# Substitutions in a minibinder against NusG

The target is the transcription termination/antitermination protein NusG from a Poribacteria bacterium: MNMDGHWYVVQVYTGHENKVKLNLENMVAREGMQNEILQVKVPLTEVVEVKDSKRKVSSRPSYPGYVLINTLHELGPYVEPQVGQKSWSLIQETTGVMNFLGPNARPTALDEDDVQAMLSMATLEEEQPPTPVIEFDVGDEVKVIDGPFSGFPAEIQGIDMERQRLSLSITIFGRSTPVELGFLEVERL

Our starting point is this 66-residue minibinder: SMSYEEKLRRFRERARRIKREGADFRKLKELLESFEDNYLYAKGFEILYEILGKELHREFREFMAQ

Structure prediction before any mutation:
């Protein structure tokens, strides 16, 4: 894990960390800022469960409501070089970003010790093989694994890759009902 | 004609009342099934999860499955 550069924390709604990470990464790619905004990380804690005699490995944010951002240059409204001002503005404009963590919501870079502590779970996550990219297709059969619809069979009716949302038709007591869920709330059959 | 949001607001009020009165599953089933629209049915099912909590909602699901 590369610790170089400056690390910042942005506040997001709890549960939206991965969505905001994706939004940030998409904005960086769209604006061609990959050389300045180097990494976006959601530190994760591995959770291992035994369910129905199977080991299930899942992840959850170590710091709910926070996303870490690594930049080449210092961020702020008046920093130099000017790309640090552009990066600051781009991050703030990204959907789902509420504030930078710091006094008066100004970006305050983390100390090296704080970076090490907050990234320890992310480092562990990156040393493990990444979960295979699961391609969803319209018409695929899935099972809901969390929430009020847990255990009901469902069929994918639509996919929003940008928001990581699935439009599902869930059969509840014989009624086919439209429900929108996140990618992590379903399991392929 | 009443909006979906107003229908859901009334559903929530009635469901809360039924829960306070002892959470009679027959009354909750009748209330949920009054939705002819499948979207509203799904939203009502979600609202019951919020109101009843996980364990009581699971019992309600078992009742509905009978």
């Amino acid at each position: 894990m590369n610790m170089d550069g400056h690390w910042y924390v942005v506040q997001v709604y709890t549960g939206h960390e991965n969505k905001v990470k994706l939004n940030l990464e998409n904005m960086v790619a769209r604006e061609g800022m990959q050389n300045e905004i180097l990494q976006v990380k959601v530190p994760l804690t591995e959770v291992v469960e035994v369910k129905d005699s199977k080991r299930k490995v899942s992840s959850r944010p170590s710091y709910p409501g926070y996303v870490l951002i690594n930049t080449l240059h210092e961020l702020g409204p008046y920093v130099e070089p000017q790309v640090g001002q552009k990066s600051w503005s781009l991050i703030q404009e990204t959907t789902g970003v509420m504030n930078f963590l710091g006094p008066n919501a100004r970006p305050t870079a983390l100390d090296e010790d704080d970076v090490q502590a907050m990234l320890s779970m992310a480092t562990l996550e990156e040393e493990q093989p990444p979960t295979p990219v699961i391609e969803f297709d319209v018409g695929d059969e899935v099972k809901v694994i969390d929430g009020p619809f847990s255990g009901f069979p469902a069929e994918i009716q639509g996919i929003d890759m940008e928001r990581q949302r699935l439009s599902l038709s869930i059969t509840i007591f014989g009624r086919s009902t439209p429900v929108e869920l996140g990618f992590l709330e379903v399991e392929r059959l | 004609s009443m909006s979906y949001e107003e229908k859901l607001r009334r559903f929530r009020e009635r469901a809360r009342r039924i829960k306070r009165e002892g959470a009679d599953f027959r009354k909750l089933k009748e209330l949920l099934e009054s939705f002819e629209d499948n979207y509203l049915y799904a939203k009502g099912f979600e609202i019951l999860y919020e109101i009843l909590g996980k364990e009581l909602h699971r019992e309600f699901r078992e009742f509905m499955a009978q």

The site combines a target loop, D146 to S150, with nearby F152 and a mostly strand-forming stretch from I172 to V179. The binder meets it chiefly with helices 3 and 4 and the loop before helix 3. Residues numbered 146 and above are the target's, and the others we discuss are the binder's. Every binding verdict here is computed from predicted structures, and nothing is measured.

1. We begin with N38→Q and Y39→I in helix 3. N38 hydrogen-bonds to R175 and the S176 backbone and lies against S176 and T177, while Y39 rests on P178. Predicted affinity shows a steep decline from the start, which remains our working design. The mutant has no reliable pose. A longer amide may misplace the hydrogen bonds, though losing the tyrosine ring could also matter.

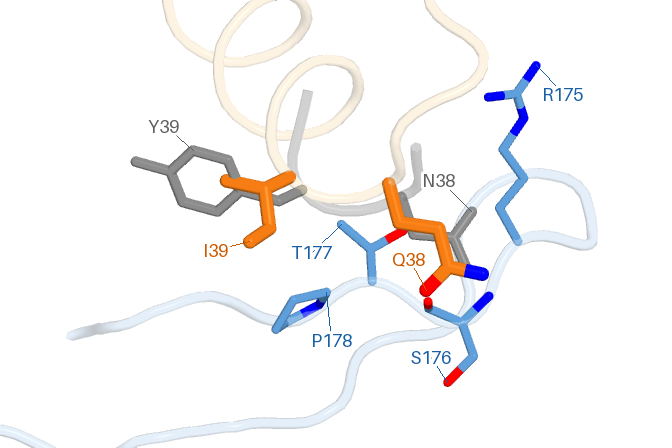
N38→Q and Y39→I beside target R175, S176, T177 and P178, with old side chains gray, new ones orange and target residues blue. Dashes in these pictures mark polar contacts in a single prediction; some don't hold up in repeat predictions, and the text doesn't count them.

2. Next come Y41→Q in helix 3 and M64→V in helix 4. Y41 lies against I172 and R175, and M64 against F173. What this pair does to predicted binding is weaken it greatly. No convincing complex emerges. Both replacements offer less nonpolar surface, which may leave this part of the target poorly covered.

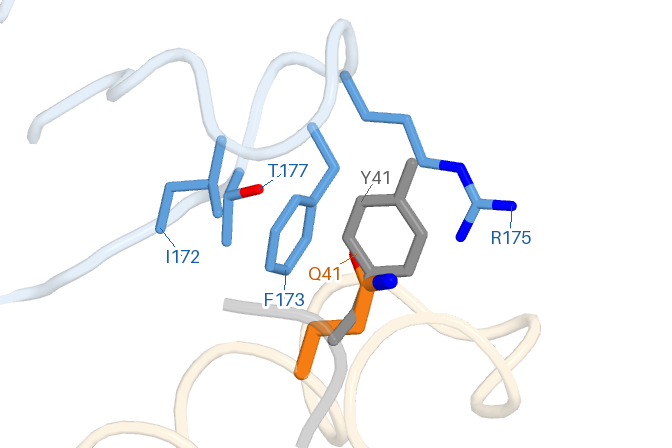
Y41→Q beside target I172, F173, R175 and T177.

3. Now take F45→L alone. This helix 3 ring contacts a hydrophobic cluster of F149, F152, I172 and F173. In this mutant, the binder's modelled hold on the target is weaker. Leucine reaches only F149 and F152. Elsewhere, E36 and N38 lose hydrogen bonds to R175, while N38 gains a backbone bond to T177 and Y41 meets F173. In this background, the smaller side chain seems to shift how the binder sits.

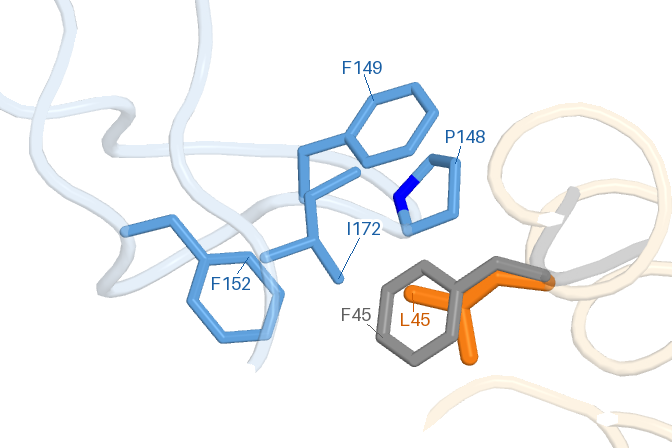
F45→L near target P148, F149, F152 and I172, with the old binder laid onto the new pose.

4. E59→R reverses a charge on helix 4, at a position with no persistent target contact. If it is introduced, the predicted verdict for binding is essentially no change. Arginine finds no lasting partner on the target either, which probably explains the result. We keep E59.

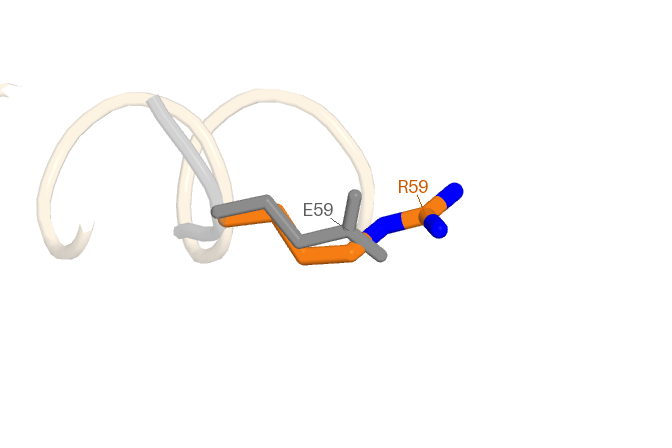
E59→R, with no target residue close enough to draw.

5. R17→E in helix 1 comes with F63→Y in helix 4. Neither original residue steadily engages the target. Computed binding after these substitutions remains comparable. The new charge and hydroxyl also appear to lie outside the interface, and neither is carried forward.

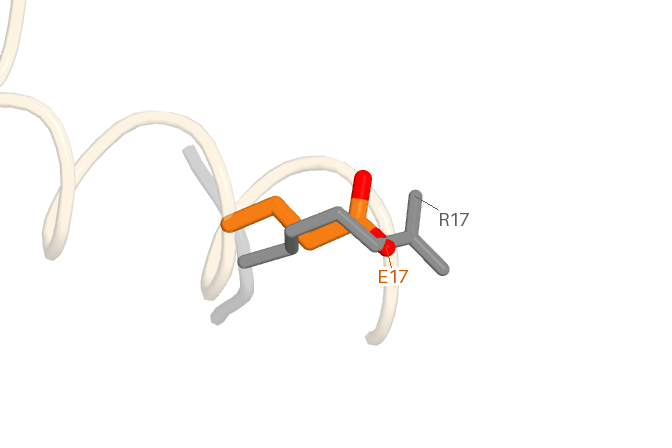
R17→E, with no target residue within drawing range.

6. Back in helix 3, we have Y39→F and A42→L. Y39 touches P178, and the small A42 sits against T177. Expected affinity declines from that of the working design. F39 now meets T177 instead of P178, and L42 reaches F149 as well as T177. N38 gains a backbone bond to T177, but both it and E36 lose their hydrogen bonds to R175. Bulk at 42 may nudge the helix aside, though we cannot separate the two substitutions.

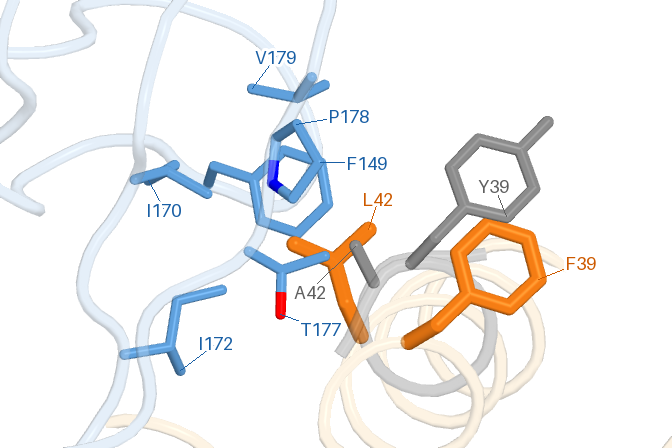
A42→L and Y39→F among target F149, I170, I172, T177, P178 and V179.

7. This mutant combines E33→K in helix 2, E36→D and D37→E in the following loop, and A42→L. E33 and D37 only graze R175, E36 makes a backbone hydrogen bond to it, and A42 contacts T177. The effect on modelled binding is to weaken it sharply, and no dependable pose remains. Leucine may again crowd the interface, while lysine places a positive charge near the positive R175.

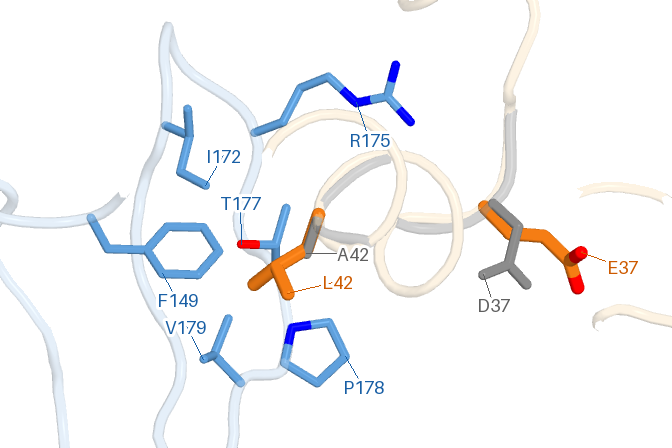
A42→L and D37→E near target F149, I172, R175 and T177, with the mutant laid onto the earlier design's pose.

8. Consider two charge reversals, E46→K in helix 3 and R61→D in helix 4. E46 leans on F149. R61 hydrogen-bonds to the backbone of P148 and S150 and lies against F152 and F173. Here the binder's predicted hold is far weaker, and its placement becomes uncertain. Aspartate lacks arginine's reach and hydrogen-bond donors, a plausible cause, although K46 may contribute.

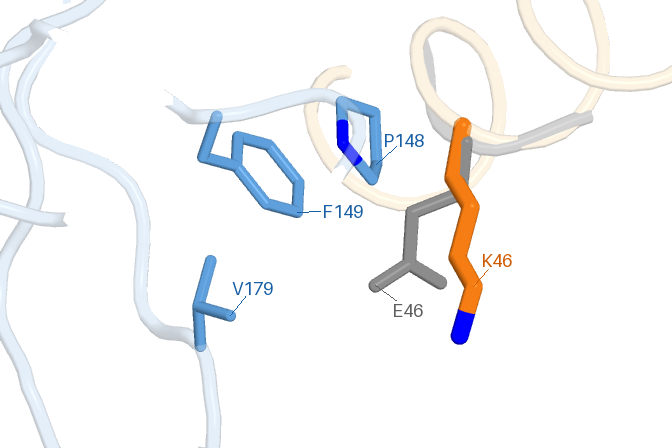
E46→K near target P148, F149 and V179, with the mutant laid onto the earlier design's pose.

9. R58→M replaces a helix 4 residue that has no regular contact with the target. With this substitution, the computed verdict for binding is improvement, and M58 enters the working design. Methionine makes no steady contact either, so the contacts do not explain the gain.

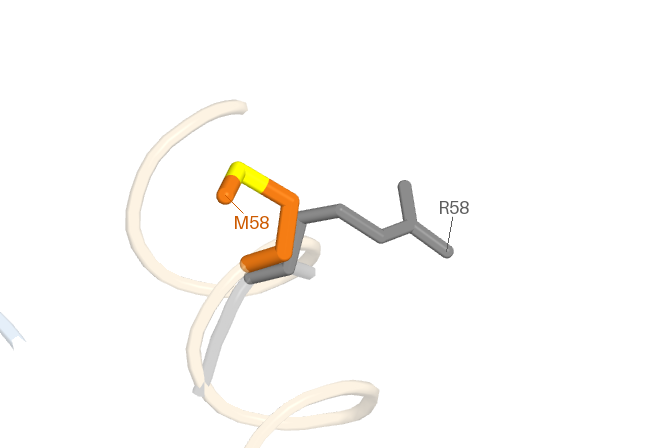
R58→M, with no target residue near enough to show.

10. Now K29→R in helix 2 joins Y41→I, A42→G and F45→L. K29 has no stable target contact, Y41 touches I172 and R175, A42 touches T177, and F45 spans the hydrophobic cluster. Predicted binding after these substitutions deteriorates. I41 keeps the tyrosine's partners and adds F173, which R29, L32 and E33 also reach. However, L45 contacts only F149 and F152, G42 scarcely meets the target, and R61 loses its bond to P148. The binder may be tipping toward helix 2 at the expense of more useful contacts.

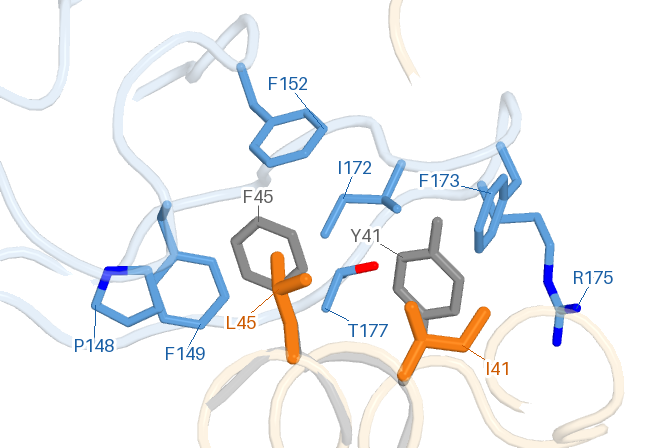
F45→L and Y41→I near target F149, F152, I172, F173 and R175, with the old binder laid onto the new pose.

11. Here F45→L comes with S34→T in helix 2, and H57→F and A65→S in helix 4. F45 sits on its cluster, S34 has no steady target partner, H57 rests on P148, and A65 brushes F173. Predicted affinity improves over the working design, and all four are carried forward. L45 now contacts F149, I172 and F173, and Y41 trades I172 for F173. F57 stays on P148, while T34 and S65 add no contacts. A less polar ring may suit that proline, but no mutant isolates it. Since F45→L alone was unfavorable, its companions probably offset or alter its effect.

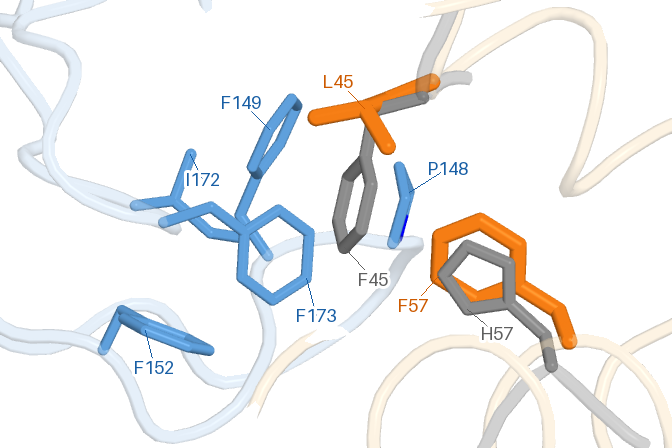
F45→L and H57→F among target P148, F149, F152, I172 and F173.

12. A42→G removes the methyl group against T177, and S65→A restores alanine at the fringe of F173. What these do to expected binding is strengthen it, so both join the working design. G42 only skims F149 and T177, and A65 remains marginal. Glycine might let helix 3 settle more comfortably, or alanine might stabilize helix 4, but the contacts show no clear cause.

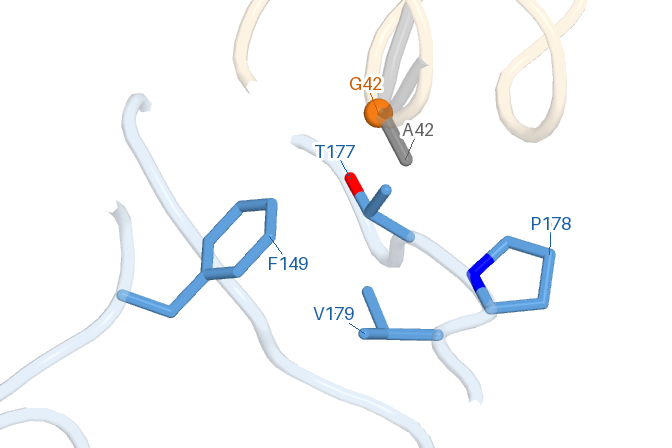
A42→G beside target F149, T177, P178 and V179.

13. We turn to Y41→E and E46→L. Y41 currently lies against F173 and R175, and E46 against F149. In this mutant, the binder's computed grip is much weaker, with no trustworthy pose. A carboxylate is probably a poor replacement for a ring beside F173, even with R175 nearby, though L46 may share responsibility.

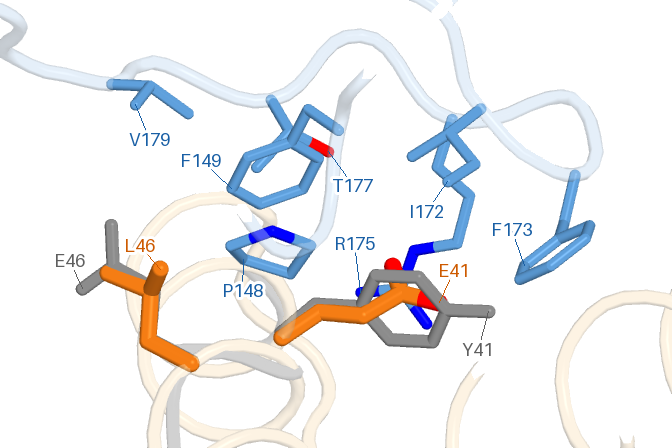
E46→L and Y41→E near target F149, I172, F173 and R175, with the mutant laid onto the earlier design's pose.

14. Y41→F comes with K19→Y, I51→V and F63→Y, the latter three in helices 1, 3 and 4. Of the original residues, only Y41 steadily touches the target, at F173 and R175. If all four are introduced, the predicted verdict is little change, and the working design stays. F41 keeps both partners, L45 picks up contact with F173, and the other three remain off the interface. The hydroxyl at 41 therefore looks dispensable.

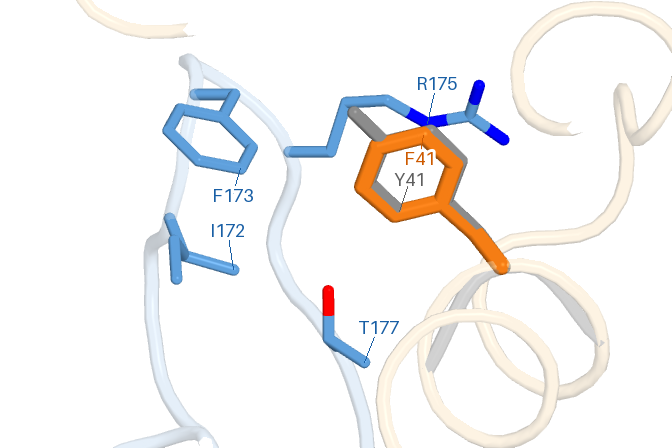
Y41→F near target I172, F173, R175 and T177, with the old binder laid onto the new pose.

15. M58→S and R61→Y both alter helix 4. M58 by now grazes G147 and S150, while R61 bonds to the P148 and S150 backbone and contacts F152 and F173. Modelled binding after this pair deteriorates severely. Y61 still meets both phenylalanines but makes neither hydrogen bond, and S58 has no steady contact. The missing bonds are a likely cause, although the favorable methionine is lost too.

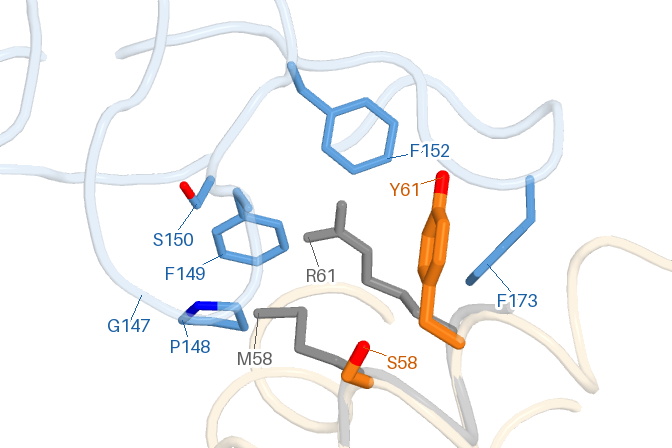
R61→Y and M58→S among target G147, P148, F149, S150, F152 and F173.

The best design overall is mutant 12, which carries S34→T, A42→G, F45→L, H57→F and R58→M and is predicted to bind far better than the start, with a confidently modelled interface: SMSYEEKLRRFRERARRIKREGADFRKLKELLETFEDNYLYGKGLEILYEILGKELFMEFREFMAQ

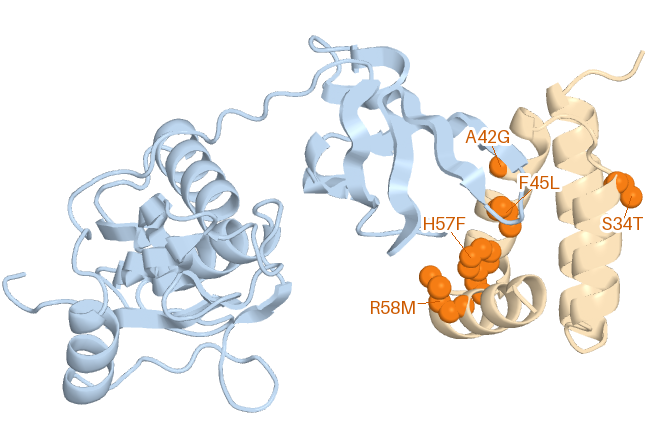
The whole final complex, with the target pale blue, the binder pale orange and side chains that differ from the start as orange spheres.

So what does this target want? The predictions favor nonpolar packing between two hydrogen-bond anchors. At one, binder N38 and the backbone of F35 and E36 engage target R175, with N38 also bonding to S176. At the other, binder R61 reaches the backbone of P148 and S150.

Around them, the favored design has an aromatic ring at 41 against F173 and R175, and a hydrophobic residue at 45 against F149 and I172, where leucine fares well only in some combinations. Rings at 39, 49 and 57 cover the target's prolines, while E46 meets F149 and M64 meets F173. The predictions also favor a very small residue at 42 and methionine over arginine at 58.

The warnings come from combined substitutions, so they are tentative: avoid bulk at 42, glutamine or glutamate at 41, and changes that disturb either anchor.